How can a small protein cover exposed hydrophobic side chains while also accommodating the charges beside them? That is the problem posed by this site on ribosome-binding factor A from unclassified Elusimicrobiota, where leucine, isoleucine and phenylalanine lie among arginines and lysines. The binder is a helical minibinder of 85 residues.

Target sequence: MYSRNDRLKELYKELITRLLREVKDPGLTGFLTVTDLSLSVDRKTATVYYSILGSEAEREAAGKALLRAAPYLRVLLKKKVAVKVVPNIVFEYDETPRKASRIDELLNKLEQEKGA

Starting binder sequence: SEEEERERILDEGDKAIQKATQVLYKYFDKTTEEEQDEALGDPYFRNFLLSLKNLIEALKALDVKKSKKGIKDLEKNMDKFEASQ

Computed backbone of the complex, before any changes:
């Protein structure tokens, strides 16, 4: 049986993933994937783990764009849920998948060979 | 509606990329980085990666028409790559 926090985690992950498509910040140019969400015990903070398939410059731009967008996303989330405490949204880059970084490297190598 | 179809295609594209990523992770688990670099000369691996790149670009552009084509191309090339394993 899933806990209430587990159900809220899945709901917030789904909602935030969809709401991210509404963010029109020019810094969101890489392909962003939400890899996980953690919800603090007091439910006041939702940490959204994400990865970027793209250049290091696109990763840095996305991080700044997400920092700018977080309050707006919280406002949108508040409209979609019926909870007493709507969490602050914090984004953290998911550096665990060495394999994701490897995909980026291979795609870059493919471009260099085409450019030759 | 057009909005529902657009969201469906973008969601399908995202899922296709996630599936391709898992195929690549499985391949990485059984190969070295040197072997992966050498595999860029293999048309099955190269076409798989190229179609992945093309779909990523289409989704970043929110281009529904290119995304539909990109999903089809990626799924075909992914199946060919997996079969070549």

All structures and outcomes here are computed predictions, untested by experiment. Each design is compared with its parent, the best design so far. Mutations are always in the binder, and target residues are marked as such.

Could D11N/Y25R/K60Q give the binder a tighter hold? In the parent, D11 forms a salt bridge with target R21, Y25 rests against target K99, A100 and I103, and K60 meets target G30 and F31 while hydrogen bonding to the backbone of target T29. No, the predicted hold is looser. No reliable bound arrangement emerges. Losing a charge pair and placing arginine near a target lysine could both contribute.

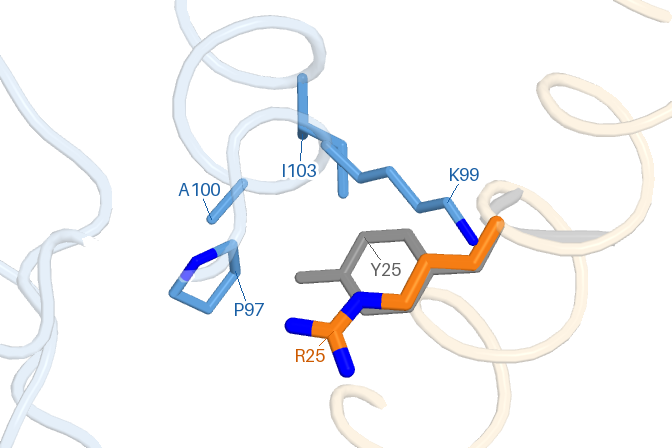
Y25R is laid onto the parent's pose near target K99, A100 and I103, with the old side chain gray, the new one orange and target residues blue. The close-ups each come from a single predicted structure, whose polar contacts are dashed; the discussion ignores those that don't recur across predictions.

Does Y25I/F28Y/L50K weaken or strengthen the association? Beside Y25, F28 lies against target K99, R102, I103 and L106, while L50 touches target L110. It is predicted to do neither. Y28 and K50 keep those partners, but I25 only grazes target R98. Salt bridges appear from E7 to target R21 and from D11 to target R18, perhaps offsetting the lost packing.

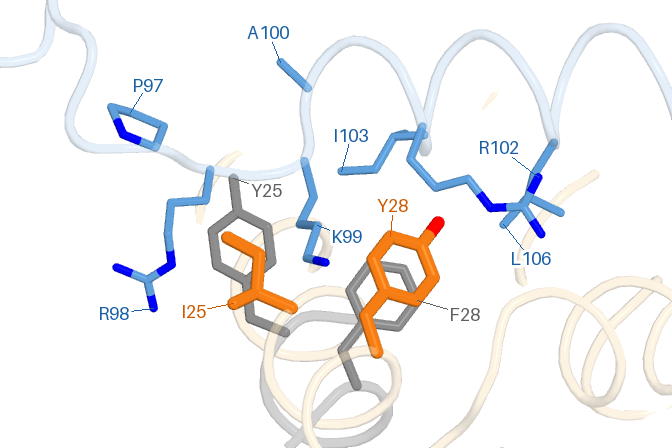
F28Y and Y25I are shown with target R98, K99, R102, I103 and L106.

Would you say I56M hurts or helps binding? I56, on helix 3, sits against target F31. Neither, by the prediction. M56 touches target L107 instead, apparently trading one hydrophobic contact for another.

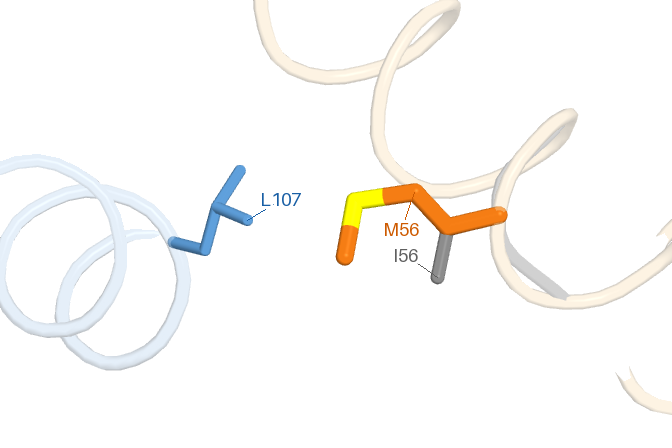
I56M appears beside target L107, with the parent laid onto the new pose.

Does Q18S/L24F/Q36I still hold onto the target as well as before? Q18 brushes target T33, L24 contacts target I103, and Q36 hydrogen bonds to target R102. No, it is expected to hold less well, and its placement is uncertain. Phenylalanine may crowd the space that leucine fills, and an isoleucine side chain cannot hydrogen bond.

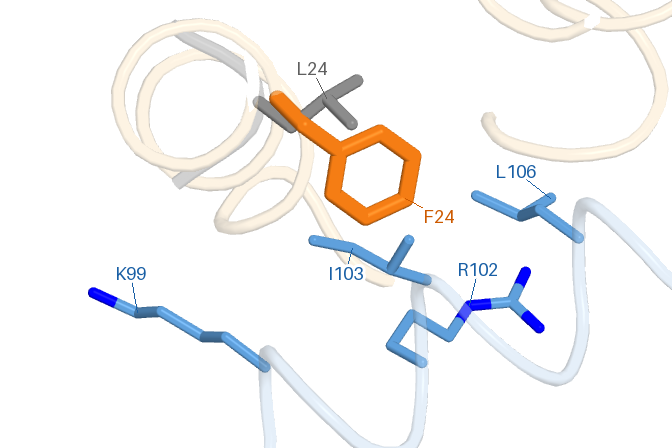
L24F is laid onto the parent's pose near target R102, I103 and L106.

Could L52D tighten the hold? L52, on helix 3, makes only glancing contact with target I103. No, the modelled hold is looser, with no dependable pose. This leucine may mainly support the binder's own helical packing, where a charge would be costly to bury.

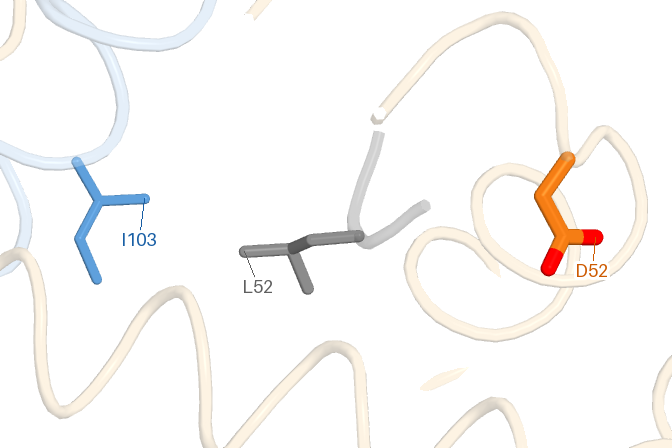
L52D is laid onto the parent's pose near target I103.

Does Y25F/L50M/E57K weaken or strengthen the association? Y25 covers target K99, A100 and I103, L50 meets target L110, and E57 sits near the like charge of target E111. The computed association stays about the same. F25 and M50 preserve the packing, suggesting that the tyrosine hydroxyl is dispensable. K57 removes the charge conflict but finds no lasting partner.

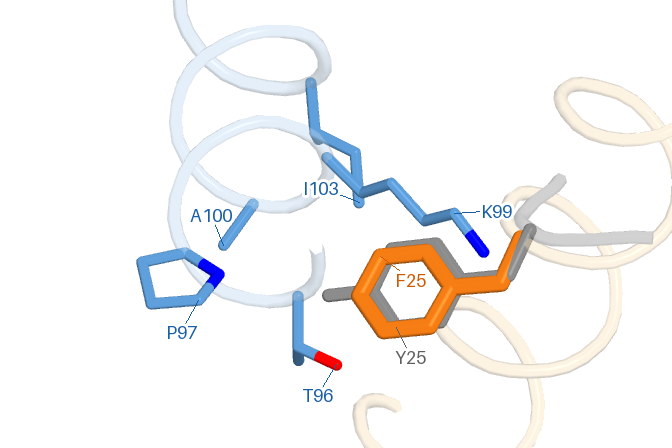
Y25F is shown with target K99, A100 and I103.

Does T21M hurt or help binding? T21, on helix 1, touches target I103. It helps predicted binding, and this design becomes the parent. M21 keeps target I103 and also reaches target L53, so the longer, nonpolar side chain probably fills space between the target's helix and strand. Elsewhere, Q18 settles against target T33, and E7 and D11 gain salt bridges to target R21 and R18, respectively.

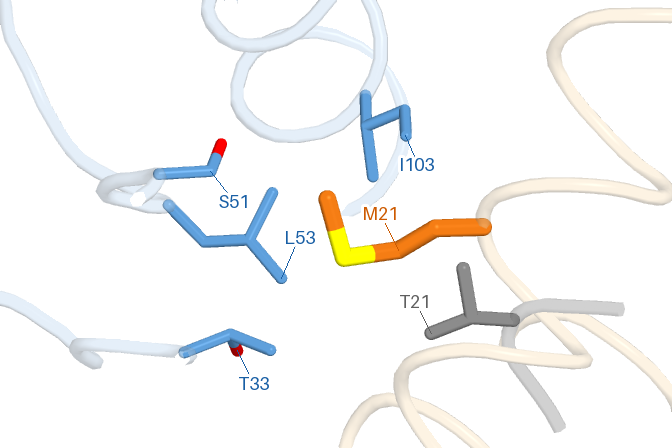
T21M is shown with target T33, L53 and I103.

Does K15E/I17V/Q22K hold on as well as this new parent? I17 leans on target F31, while K15 and Q22 have no persistent target contact. Yes, it is predicted to hold even better, and all three mutations are carried forward. V17 still meets target F31, and E15 and K22 remain unengaged. E4 gains a salt bridge to target R18 but nears target E14, while E33 is no longer close to target E105. These contacts do not clearly explain the gain.

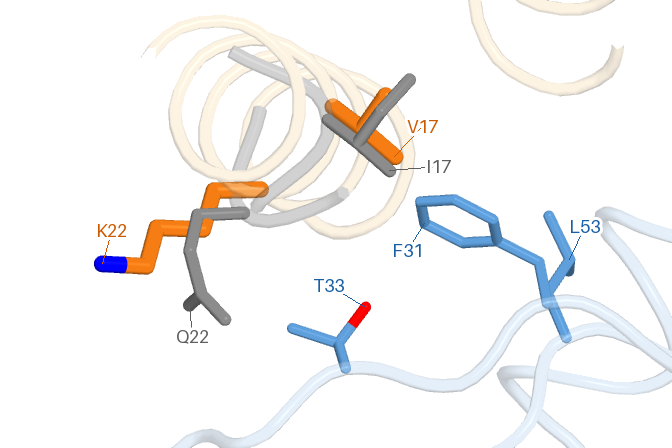
I17V and Q22K are shown with target F31, T33 and L53.

Could L10Y/K60Y/L62D give a tighter hold? L10 and the loop residue L62 both lie against target R21, with L10 adding a backbone hydrogen bond, and K60 rests on target F31. No, the predicted hold is far looser, and the binder cannot be placed with confidence. The tyrosines may be too bulky, or aspartate may remove useful nonpolar cover from the arginine's stem.

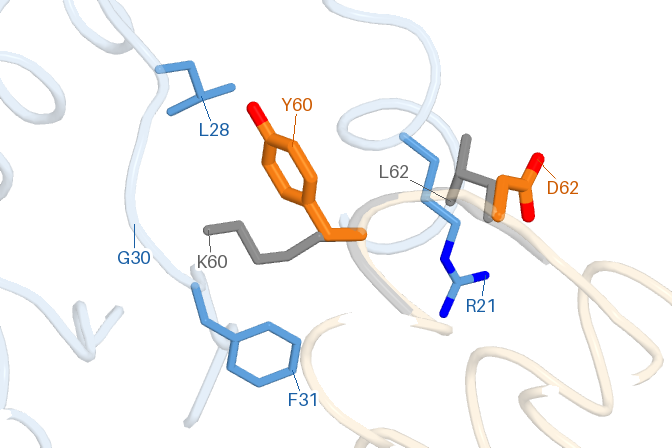
K60Y and L62D are laid onto the parent's pose near target R21, G30 and F31.

Does E7Y/L10E/D11Y weaken or strengthen the association? E7 touches target R18 and pairs with target R21, L10 lies against target R21, and D11 bridges both arginines, though near target E14. It greatly weakens the modelled association. None of the new residues keeps a steady target contact, and the links from E4 to target R18 and K60 to target F31 vanish. A new acid at position 10 apparently cannot replace the original arrangement of charge and packing.

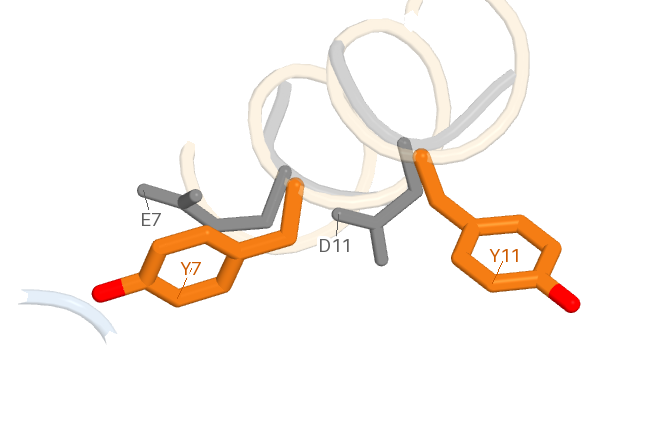
D11Y and E7Y are shown with the parent laid onto the new pose and no target residue within drawing range.

Would I56M hurt or help binding in the current parent? I56 still sits against target F31. It hurts predicted binding badly. M56 touches target F31, L53 and L107, and packing is gained between M21 and target L53 and between D37 and target K109, but L49 loses target L110. The contacts do not readily explain so large a drop. Since this mutation is neutral in the starting design, its effect seems to depend on the surrounding sequence.

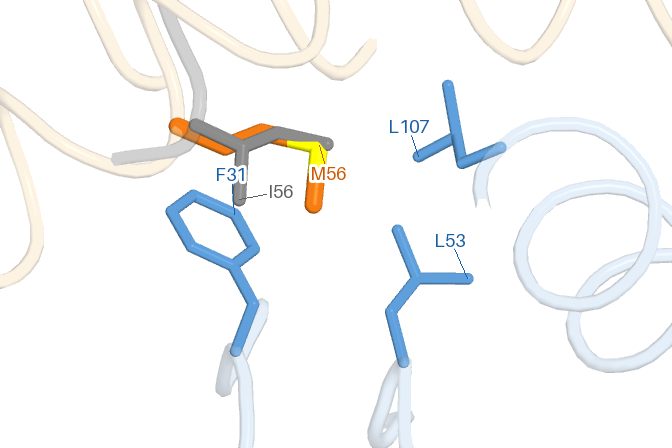
I56M is shown with target F31, L53 and L107.

Does D11E/F28Q/Q36T still hold on as well as before? D11 pairs with target R18 and R21, F28 covers target R102, I103 and L106, and Q36 hydrogen bonds to target R102. No, its expected hold is far weaker. E11 merely skims target E14 and R21, Q28 loses target L106, and T36 touches that leucine but gives up the hydrogen bond. Keeping the charge at position 11 does not preserve its salt bridges here, and losing the ring probably adds to the cost.

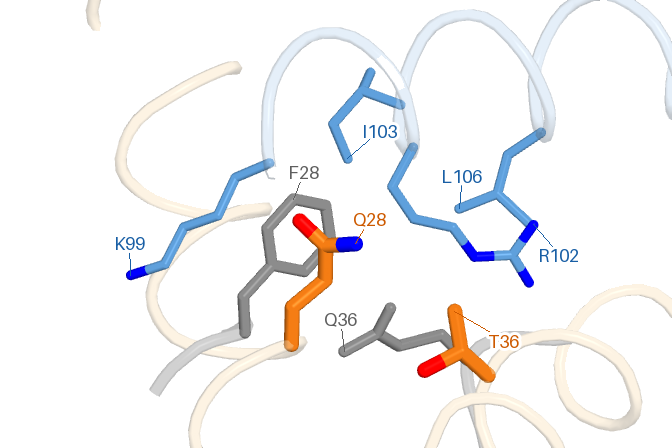
F28Q and Q36T are shown with target R102, I103 and L106.

Could E7H/D14E/Y25N tighten the hold? E7 and D14 form salt bridges with target R21, E7 also touches target R18, and Y25 rests on target K99 and I103. Yes, the predicted hold is tighter, and this design becomes the parent. H7 lies against target R18 and hydrogen bonds to target R21, while binder E14 keeps the salt bridge. N25 leaves target I103 but stays against target K99, adding a backbone hydrogen bond. These polar contacts may fit better, even with E3 now near the like charge of target E22, but no single mutation can take the credit.

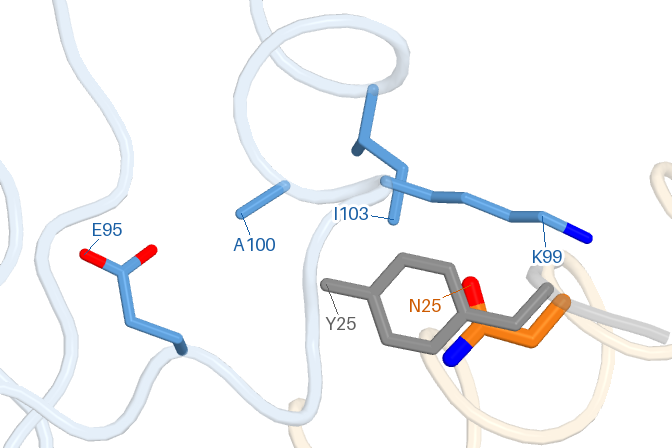
Y25N is shown with target E95, K99, A100 and I103.

Does Q18A/N25Y/L62K weaken or strengthen the association? Q18 touches and hydrogen bonds to target T33, N25 engages target K99, and L62 lies against target R21. It sharply weakens the computed association. A18 scarcely reaches target T33. Y25 contacts target E95, K99 and I103 without the backbone hydrogen bond, while K62 stays on target R21 and bonds to its backbone. The lost hydrogen bonds may matter, as may repulsion now that D11 approaches target E14 and E33 approaches target E105.

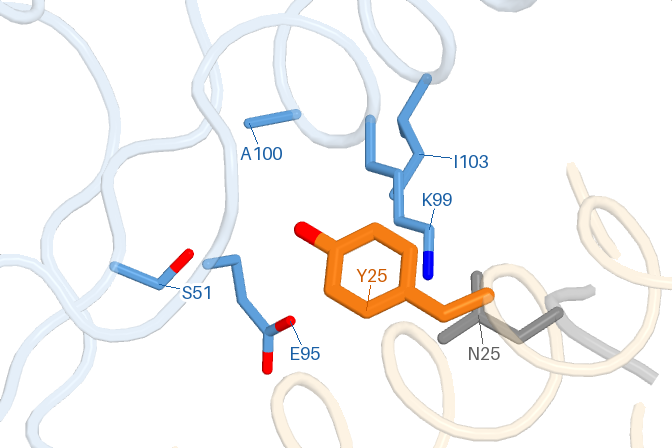
N25Y is shown with target E95, K99 and I103.

Would you say E12D/Q18A/I56M hurts or helps? E12 has no stable target partner, Q18 bonds to target T33, and I56 contacts target F31 and L53. It hurts binding in the prediction. Neither D12 nor A18 engages the target, M56 adds target L107, and D11 nears target E14. Both the lost hydrogen bond and the change from a branched side chain to a flexible one are plausible causes.

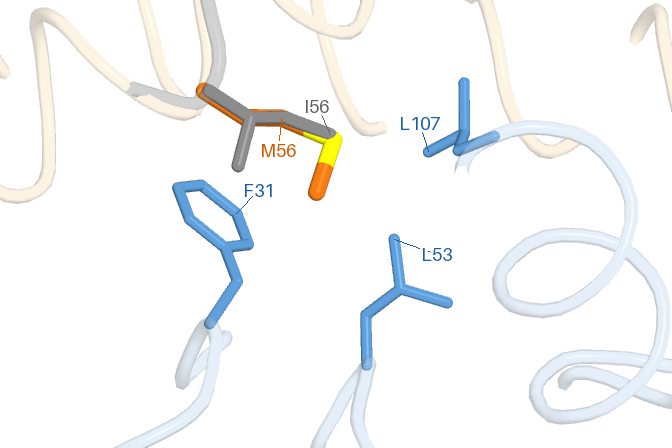
I56M appears among target F31, L53 and L107.

Does L59R still hold onto the target as well as before? L59, on helix 3, presses against target F31. No, it is predicted to hold far less well, and no trustworthy pose emerges. Arginine probably disrupts the hydrophobic cluster around that ring and brings positive charge toward target R21.

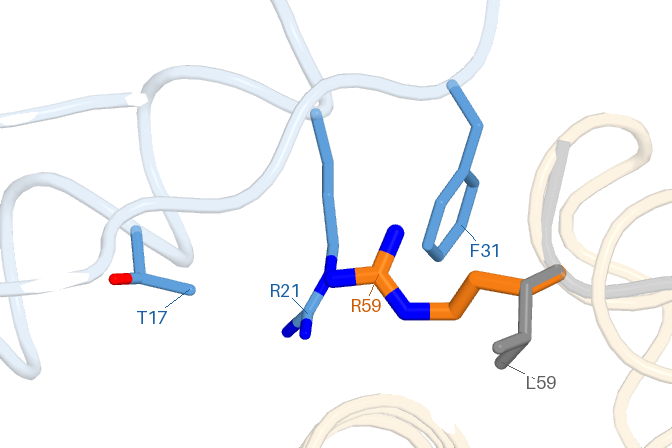
L59R is laid onto the parent's pose near target T17, R21 and F31.

Could E12D/N25Y/I56M give a tighter hold? E12 makes no steady contact, N25 has its backbone hydrogen bond with target K99, and I56 meets target F31 and L53. No, the modelled hold is looser. D12 stays unengaged, Y25 trades the hydrogen bond for contact with target I103, and M56 reaches target L107 while L49 again loses target L110. Q18 is intact here, so methionine remains a suspect, although this design does not isolate it.

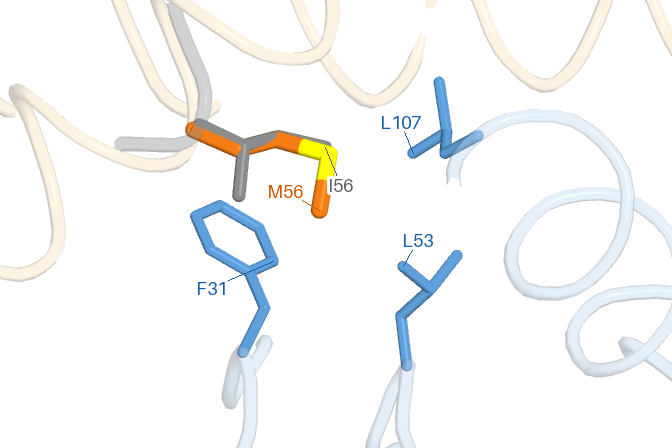
I56M is drawn beside target F31, L53 and L107.

The best design overall combines T21M, K15E/I17V/Q22K and E7H/D14E/Y25N. It is predicted to bind far better than the starting design, with a confidently modelled interface.

Final binder sequence: SEEEERHRILDEGEEAVQKAMKVLNKYFDKTTEEEQDEALGDPYFRNFLLSLKNLIEALKALDVKKSKKGIKDLEKNMDKFEASQ

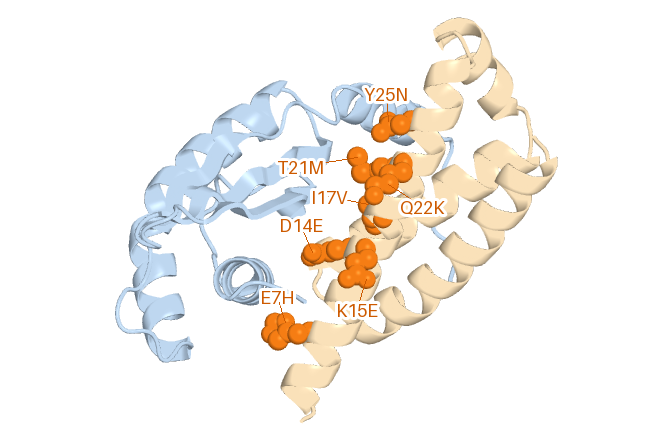
The whole final complex is shown with the target pale blue, the binder pale orange and the side chains that differ from the start as orange spheres.

For this target, the predictions favor a hydrophobic center with carefully placed polar residues around it. Binder V17, I56 and L59, together with K60, surround target F31. M21, L24 and F28 cover target I103, and F28, L40 and L49 extend the packing across target L106, L107 and L110. A long nonpolar side chain at position 21 is the one gain traced to a single mutation. Position 28 appears to suit an aromatic ring, and position 56 is better left as isoleucine once the other changes are in place.

At the edges, the favored design meets target R18 and R21 with a hydrogen bonding H7, acidic D11 and E14, and nonpolar L10 and L62. Binder D29, Q36 and D37 supply polar partners for target K99, R102 and K109, while the amide residues Q18 and N25 engage target T33 and K99. Most of these preferences rest on grouped mutations or modelled contacts alone, so they are less certain.

The predictions argue against aspartate at position 52, arginine at position 59, and combinations that strip away the salt bridges of D11. They also caution against choosing a side chain just because it touches more of the target, as methionine at position 56 can do while predicted binding falls.